The target is a CheW-like domain-containing protein from Dermacoccus, and the sequence used here may cover just one domain of it. The binding site spans a helical stretch, several strands and nearby loops, mixing hydrophobic side chains with acidic ones.

Target sequence: MNTAFAVLPGMTIDELPSGILDATTDYVTGEEAISNALPAGYVGAFTARTNDERDAVVLVGYELMLQPDLIPDIADEAVTAVFAGGSKTWLLIIDAGESSRMLSLDDAQITAEDGEPVEGEPTSVIDGDPEKTLKKAVGDLTGVSLDAVIADKGLLVIVED

The binder is a 63-residue minibinder that meets this site with its second and third helices.

Starting sequence: LREIRRLIEAYRRGDDEEDLERAYELLRRLLREAFNNGDEEEEEEVAELYREFMIAWFRFRRR

This is the structural model for those sequences.
Amino acid sequence: MNTAFAVLPGMTIDELPSGILDATTDYVTGEEAISNALPAGYVGAFTARTNDERDAVVLVGYELMLQPDLIPDIADEAVTAVFAGGSKTWLLIIDAGESSRMLSLDDAQITAEDGEPVEGEPTSVIDGDPEKTLKKAVGDLTGVSLDAVIADKGLLVIVED
Amino acid sequence: LREIRRLIEAYRRGDDEEDLERAYELLRRLLREAFNNGDEEEEEEVAELYREFMIAWFRFRRR
């Protein structure tokens, strides 16, 4: 799968910054958002609830892979999971205010690329499956199931460039 | 692709942030064009640089 998910705890769709992320009135399914059915320049926005009882927005789409500044520019807290399976690249980015952490995964190991360790981050690859490992890590860190987001319906959002 | 790789390597040696920013713009343009054209072969050609770019950019952004 070639896409990215960004979980933004403490945020609602109404709080997405107009002029950067412009919500439309059109719906998109999570299945469409992770596929080529979602055009470049768009993401899907989904509502979720964290394991610490906060509202969250989940942004989904290929455009997140293309704009590494987008999430840190709009949120202080985020867990971003990049699924670049065509390039055998899986990334986990954890933003916690002024600190952040990046892990990269392959089918054998997790590499700490930068930042200080975060409580609850993954330590090993499950079953040689970096996608499964990355989905579990997002669930452990945020309480958000990426599989539930894929099965959900959300809003089509324009990413202003 | 050679230009993107050259810029990333130059950034790593010289710490010139303009090299990384230019690599970012070129890489994004190529990936977006490949996505819009449905050109999986072109996406695969840039894919190995994507990881290297993201790691370099992440370290740059922290500074």

Each mutant is built from, and compared with, the best design so far, called the reference. All structures and outcomes here are computed rather than measured, so they may be mistaken.

Problem: What does phenylalanine in place of Tyr24 do in the binder's second helix?

Solution: It is predicted to be harmless, with no real gain, so the reference stays. The ring still rests against target Pro68 and also reaches Leu66, which suggests that the hydroxyl is dispensable.

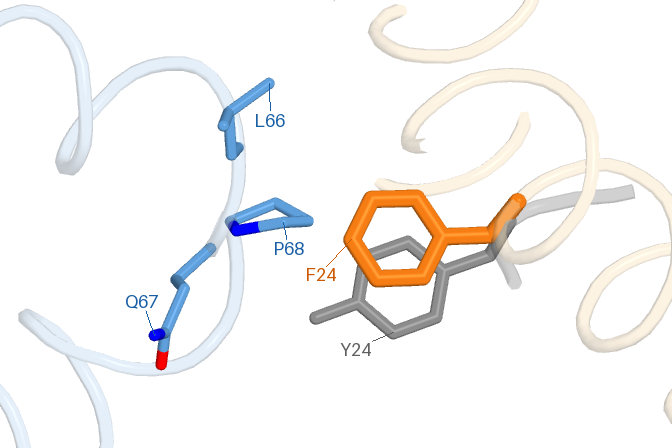
Phenylalanine (orange) in place of binder Tyr24 (gray), with target Leu66, Gln67 and Pro68 in blue. Throughout, dashed lines are the polar contacts of just the one model drawn; only those that persist from model to model count as bonds in the text.

Problem: How does the third helix take serine in place of Ala47, leucine in place of Tyr50 and histidine in place of Trp57?

Solution: The predicted effect is neutral, and none is kept. Ser47 only grazes target Ser87. Leu50 still touches target Met65 but loses tyrosine's hydrogen bond to that backbone and its reach to Val82, Ala84 and Thr89. His57 preserves tryptophan's contacts with target Pro68 and Asp69, hydrogen bond included. New packing by other binder residues may offset the losses.

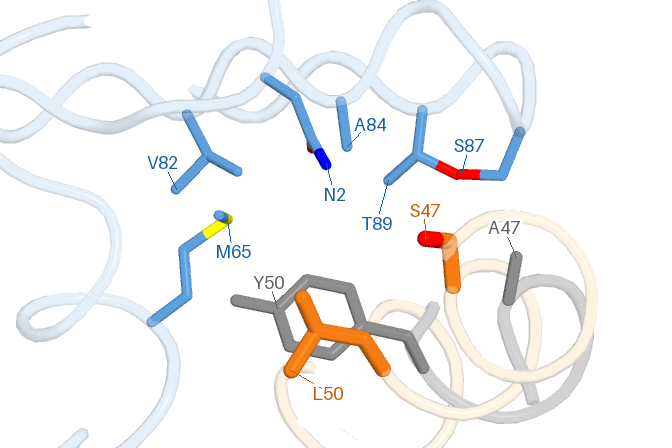
Leucine in place of Tyr50 and serine in place of Ala47, near target Met65, Val82, Ala84 and Ser87.

Problem: What about isoleucine in place of Leu31 and leucine in place of Arg32 in the second helix, with phenylalanine in place of Arg51 in the third?

Solution: This mutant is computed to be unfavorable and is dropped. In the reference, Leu31 and Arg32 lie against target Leu66, and the two arginines form salt bridges with target Glu63 and Glu113. Removing both charges may be the trouble, but the mutant cannot be placed reliably on the target, so its contacts are unknown.

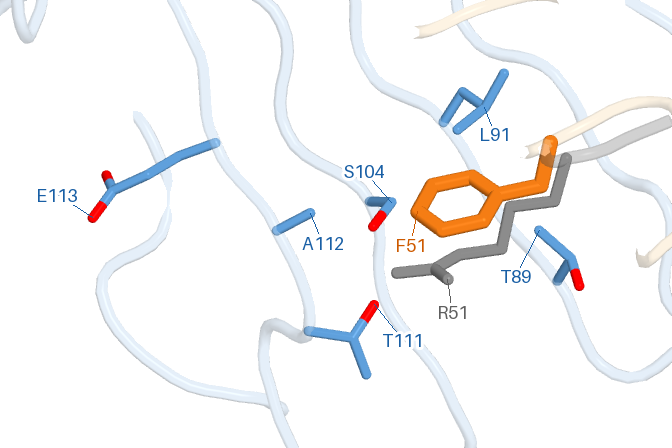
Phenylalanine in place of Arg51, with target Thr89, Ser104 and Glu113.

Problem: What follows from leucine in place of Ala47, aspartate in place of Glu48 and histidine in place of Arg62, all in the third helix?

Solution: The predicted effect is positive, and this mutant becomes the reference. Leu47 reaches target Ala84 as well as Ser87, and Asp48 brushes Ser87, where glutamate had no lasting contact. His62 gives up a salt bridge to target Asp114 but keeps the hydrogen bond to Ser100 and settles against it. Fuller packing may explain the gain, though no single mutation can be credited.

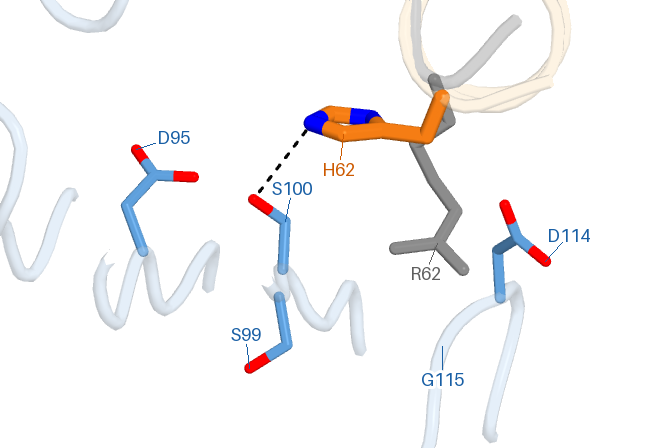
Histidine in place of binder Arg62, near target Asp95, Ser100 and Asp114.

Problem: What happens with tyrosine in place of Leu31 and glycine in place of Glu43?

Solution: The pair is predicted to be harmful and is discarded. Tyr31 touches target Tyr62 in addition to Leu66, while Gly43 loses glutamate's hydrogen bond to target Asn2. Glycine may also loosen the third helix, or the larger ring may fit awkwardly.

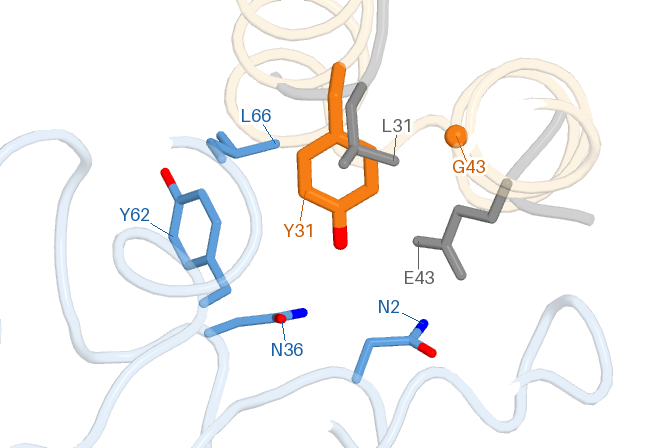
Tyrosine in place of Leu31 and glycine in place of Glu43, with target Asn2, Asn36, Tyr62 and Leu66.

Problem: Does valine in place of Ile55 matter in the third helix?

Solution: It is computed to be neutral, so isoleucine stays. Both side chains lean on target Glu113, and the extra carbon seems to add little.

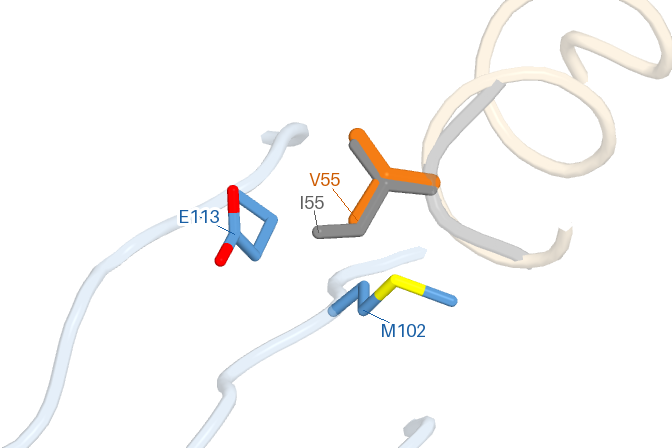
Valine in place of Ile55, beside target Met102 and Glu113.

Problem: How does the binder fare with isoleucine in place of Phe35, serine in place of Glu44 and histidine in place of Arg51?

Solution: The predicted effect is negligible, leaving the reference unchanged. In the second helix, Ile35 holds on to target Tyr62 but loses Asn2 and Met65. His51 stays against target Thr89 without arginine's bonds to Ser104 and Glu113. Ser44 forms a hydrogen bond to the backbone of target Gly86, which glutamate only skimmed, and this may compensate.

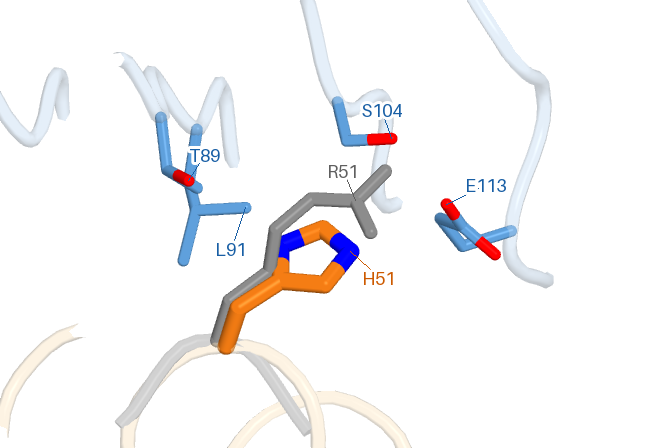
Histidine in place of Arg51, with target Thr89, Leu91, Ser104 and Glu113.

Problem: What comes of lysine in place of Arg28, isoleucine in place of Tyr50 and valine in place of Arg59?

Solution: Together they are computed to be unfavorable, and none carries forward. Lys28, in the second helix, loses the salt bridge to target Asp161 and scarcely reaches Leu66. Ile50 lacks the hydrogen bond to target Met65, and Val59 loses both a salt bridge and a backbone hydrogen bond to target Glu113. These polar losses plausibly add up.

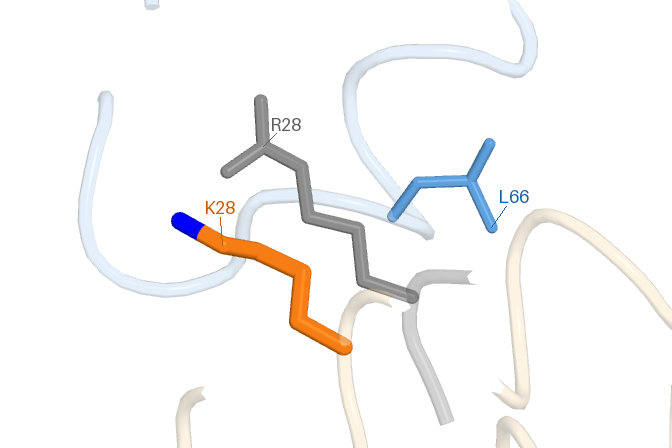
Lysine in place of Arg28 near target Leu66, with the old binder laid onto the new pose.

Problem: And leucine in place of Phe35, arginine in place of Asp48 and tyrosine in place of Phe58?

Solution: The predicted effect is negative, so the reference holds. Leu35 retains only target Tyr62, and Arg48 loses the light touch on target Ser87. Tyr58 gains a hydrogen bond to target Ser100 but leaves Arg101 and Asp114. Since an earlier mutant tolerated similar losses at position 35, the other mutations may matter more, though neither is tested alone.

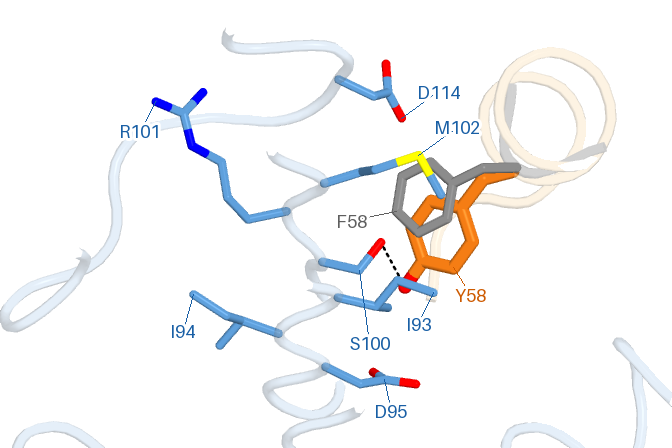
Tyrosine in place of Phe58, among target Ile93, Ser100, Arg101, Met102 and Asp114.

Problem: What do methionine in place of Arg28 and isoleucine in place of Leu31 do in the second helix?

Solution: They are predicted to be helpful, and both enter the reference. Each position still presses on target Leu66, although the salt bridge to target Asp161 disappears. Flexible, nonpolar methionine may be a better neighbor for that leucine than charged arginine.

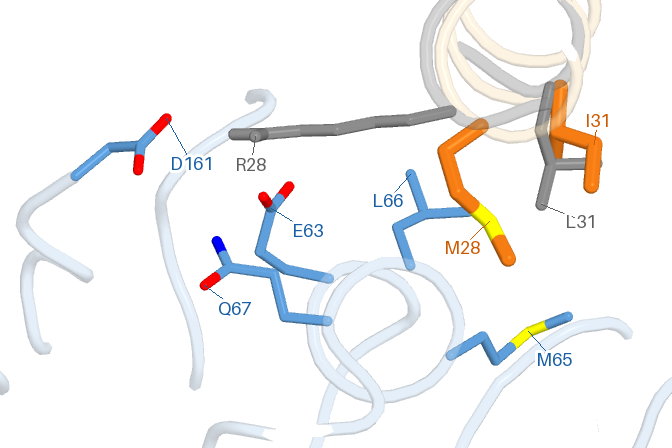
Methionine in place of Arg28 and isoleucine in place of Leu31, with target Glu63, Leu66 and Asp161.

Problem: What is the effect of glycine in place of Arg32 with serine in place of Phe58?

Solution: It is computed to be strongly unfavorable, and the mutant is set aside. Gly32 loses the salt bridge to target Glu63 and the contacts with Ala40 and Leu66. Ser58 offers a hydrogen bond to target Asp114, where the ring had covered Ile93, Ser100, Arg101, Met102 and Asp114. Both helices give up buried surface, a likely cause of so large a drop.

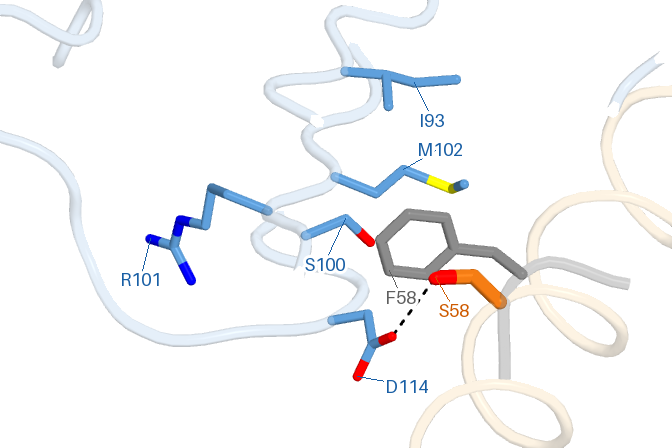
Serine in place of Phe58, facing target Ile93, Ser100, Arg101, Met102 and Asp114.

Problem: How about tyrosine in place of Phe53, midway along the third helix?

Solution: The predicted effect is positive, and Tyr53 joins the reference. Phenylalanine had no persistent target contact in the preceding reference, and tyrosine only just reaches target Pro68. The contacts do not really explain the gain.

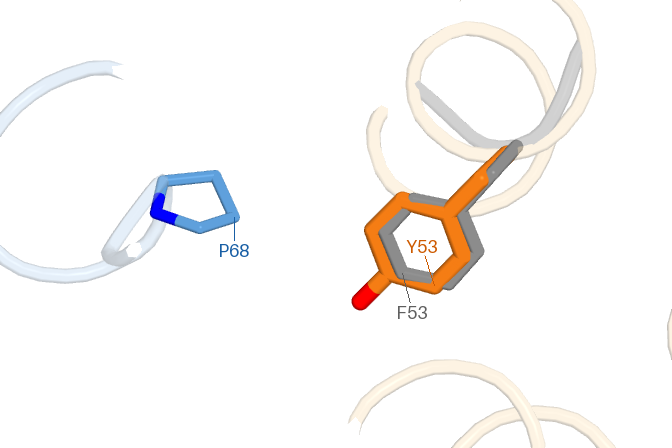
Tyrosine in place of Phe53, near target Pro68.

Problem: What happens with arginine in place of Met28 and valine in place of Ile55?

Solution: This pair is predicted to be very harmful and is not kept. Arg28 stays on target Leu66 and adds a salt bridge to Glu63, while Val55 touches target Met102 as well as Glu113. Nothing in these added contacts accounts for the drop.

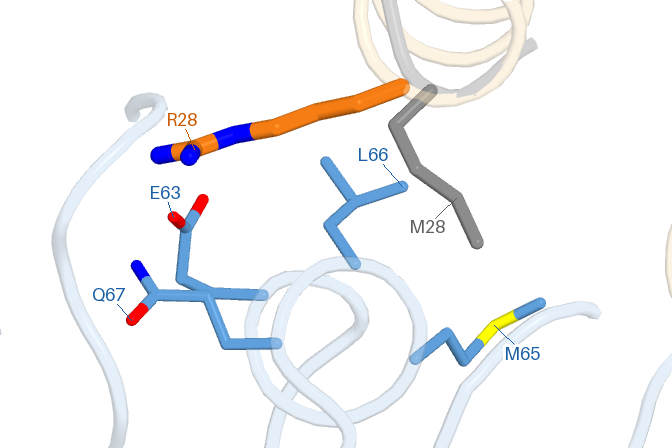
Arginine in place of Met28, with target Glu63, Met65, Leu66 and Gln67.

Problem: What does arginine in place of Met28 do alone?

Solution: The predicted effect is strongly negative, so methionine remains. Arginine still meets target Leu66 and this time pairs with Asp161. This mutation is enough for a large loss without Val55, perhaps because stripping water from a charge beside that leucine costs more than either salt bridge repays.

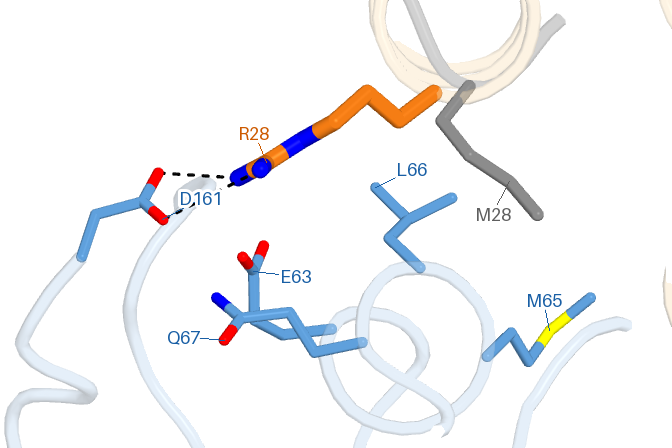
Arginine in place of Met28, with target Glu63, Leu66 and Asp161.

Problem: What about glycine in place of Asp15, in a binder loop, with phenylalanine in place of Tyr24?

Solution: The mutant is computed to be neutral, and the reference stands. Position 15 has no stable target contact either way. Phe24 trades a hydrogen bond to the backbone of target Leu66 for packing against Pro68, apparently an even exchange.

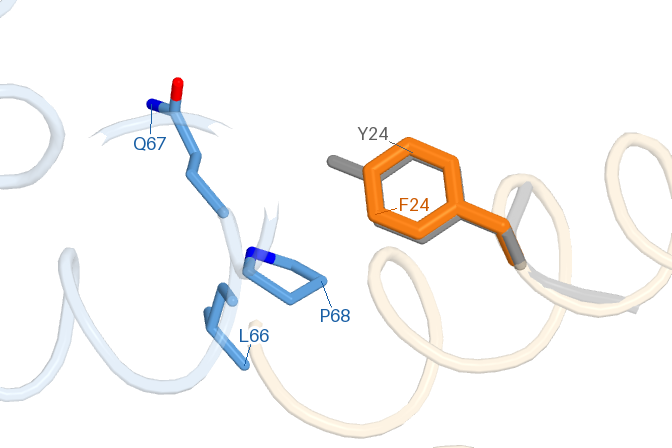
Phenylalanine in place of Tyr24, beside target Leu66, Gln67 and Pro68.

Problem: How does the third helix respond to glutamate in place of Tyr50, methionine in place of Tyr53 and tyrosine in place of Ile55?

Solution: The combination is predicted to be very harmful and is rejected. No dependable bound arrangement emerges, so only the old contacts offer clues. Tyr50 lies on target Met65, Val82 and Ala84, a nonpolar patch likely to disfavor glutamate. Losing Tyr53 or adding bulk beside target Glu113 could also contribute.

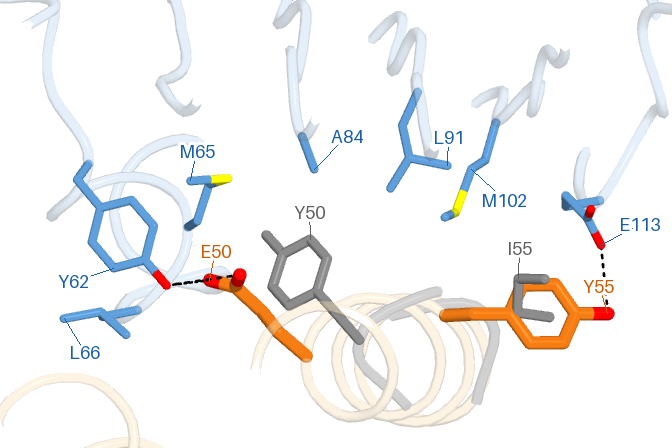
Glutamate in place of Tyr50 and tyrosine in place of Ile55, with target Met65, Ala84, Met102 and Glu113.

The best design overall carries Met28, Ile31, Leu47, Asp48, Tyr53 and His62. It is computed to be far more favorable than the start, with a confidently predicted interface.

Final sequence: LREIRRLIEAYRRGDDEEDLERAYELLMRLIREAFNNGDEEEEEEVLDLYREYMIAWFRFRHR

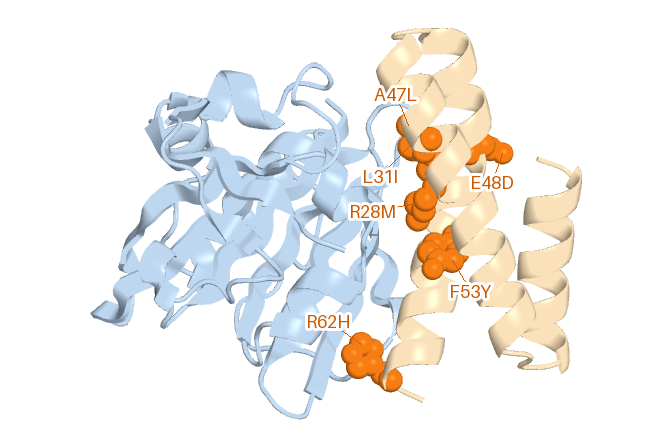
The final complex, with the target in pale blue, the binder in pale orange and side chains that differ from the start as orange spheres.

On the binder's second helix, the predictions favor nonpolar side chains around target Leu66, most clearly Met28, accompanied by Ile31. Binder Arg32 pairs with target Glu63, and binder Phe35 covers target Tyr62 and Met65.

On the third helix, they favor tyrosine at 53 and a design that sets Leu47 against target Gly86 and Ser87, Tyr50 against target Met65, and Phe58 across target Ile93 and Met102. Binder Met54 and Trp57 meet target Pro68, while arginines at 51, 59 and 61 answer the target's acidic Glu113, Asp69 and Asp73. Conservative changes at binder positions 24 and 55 appear tolerable.

Above all, the predictions argue against arginine at 28, even when it forms a salt bridge. Less certainly, because these mutations came in groups, they discourage glycine in the contacting helices, a small polar residue at 58, an acid at 50 and removing several salt bridges at once.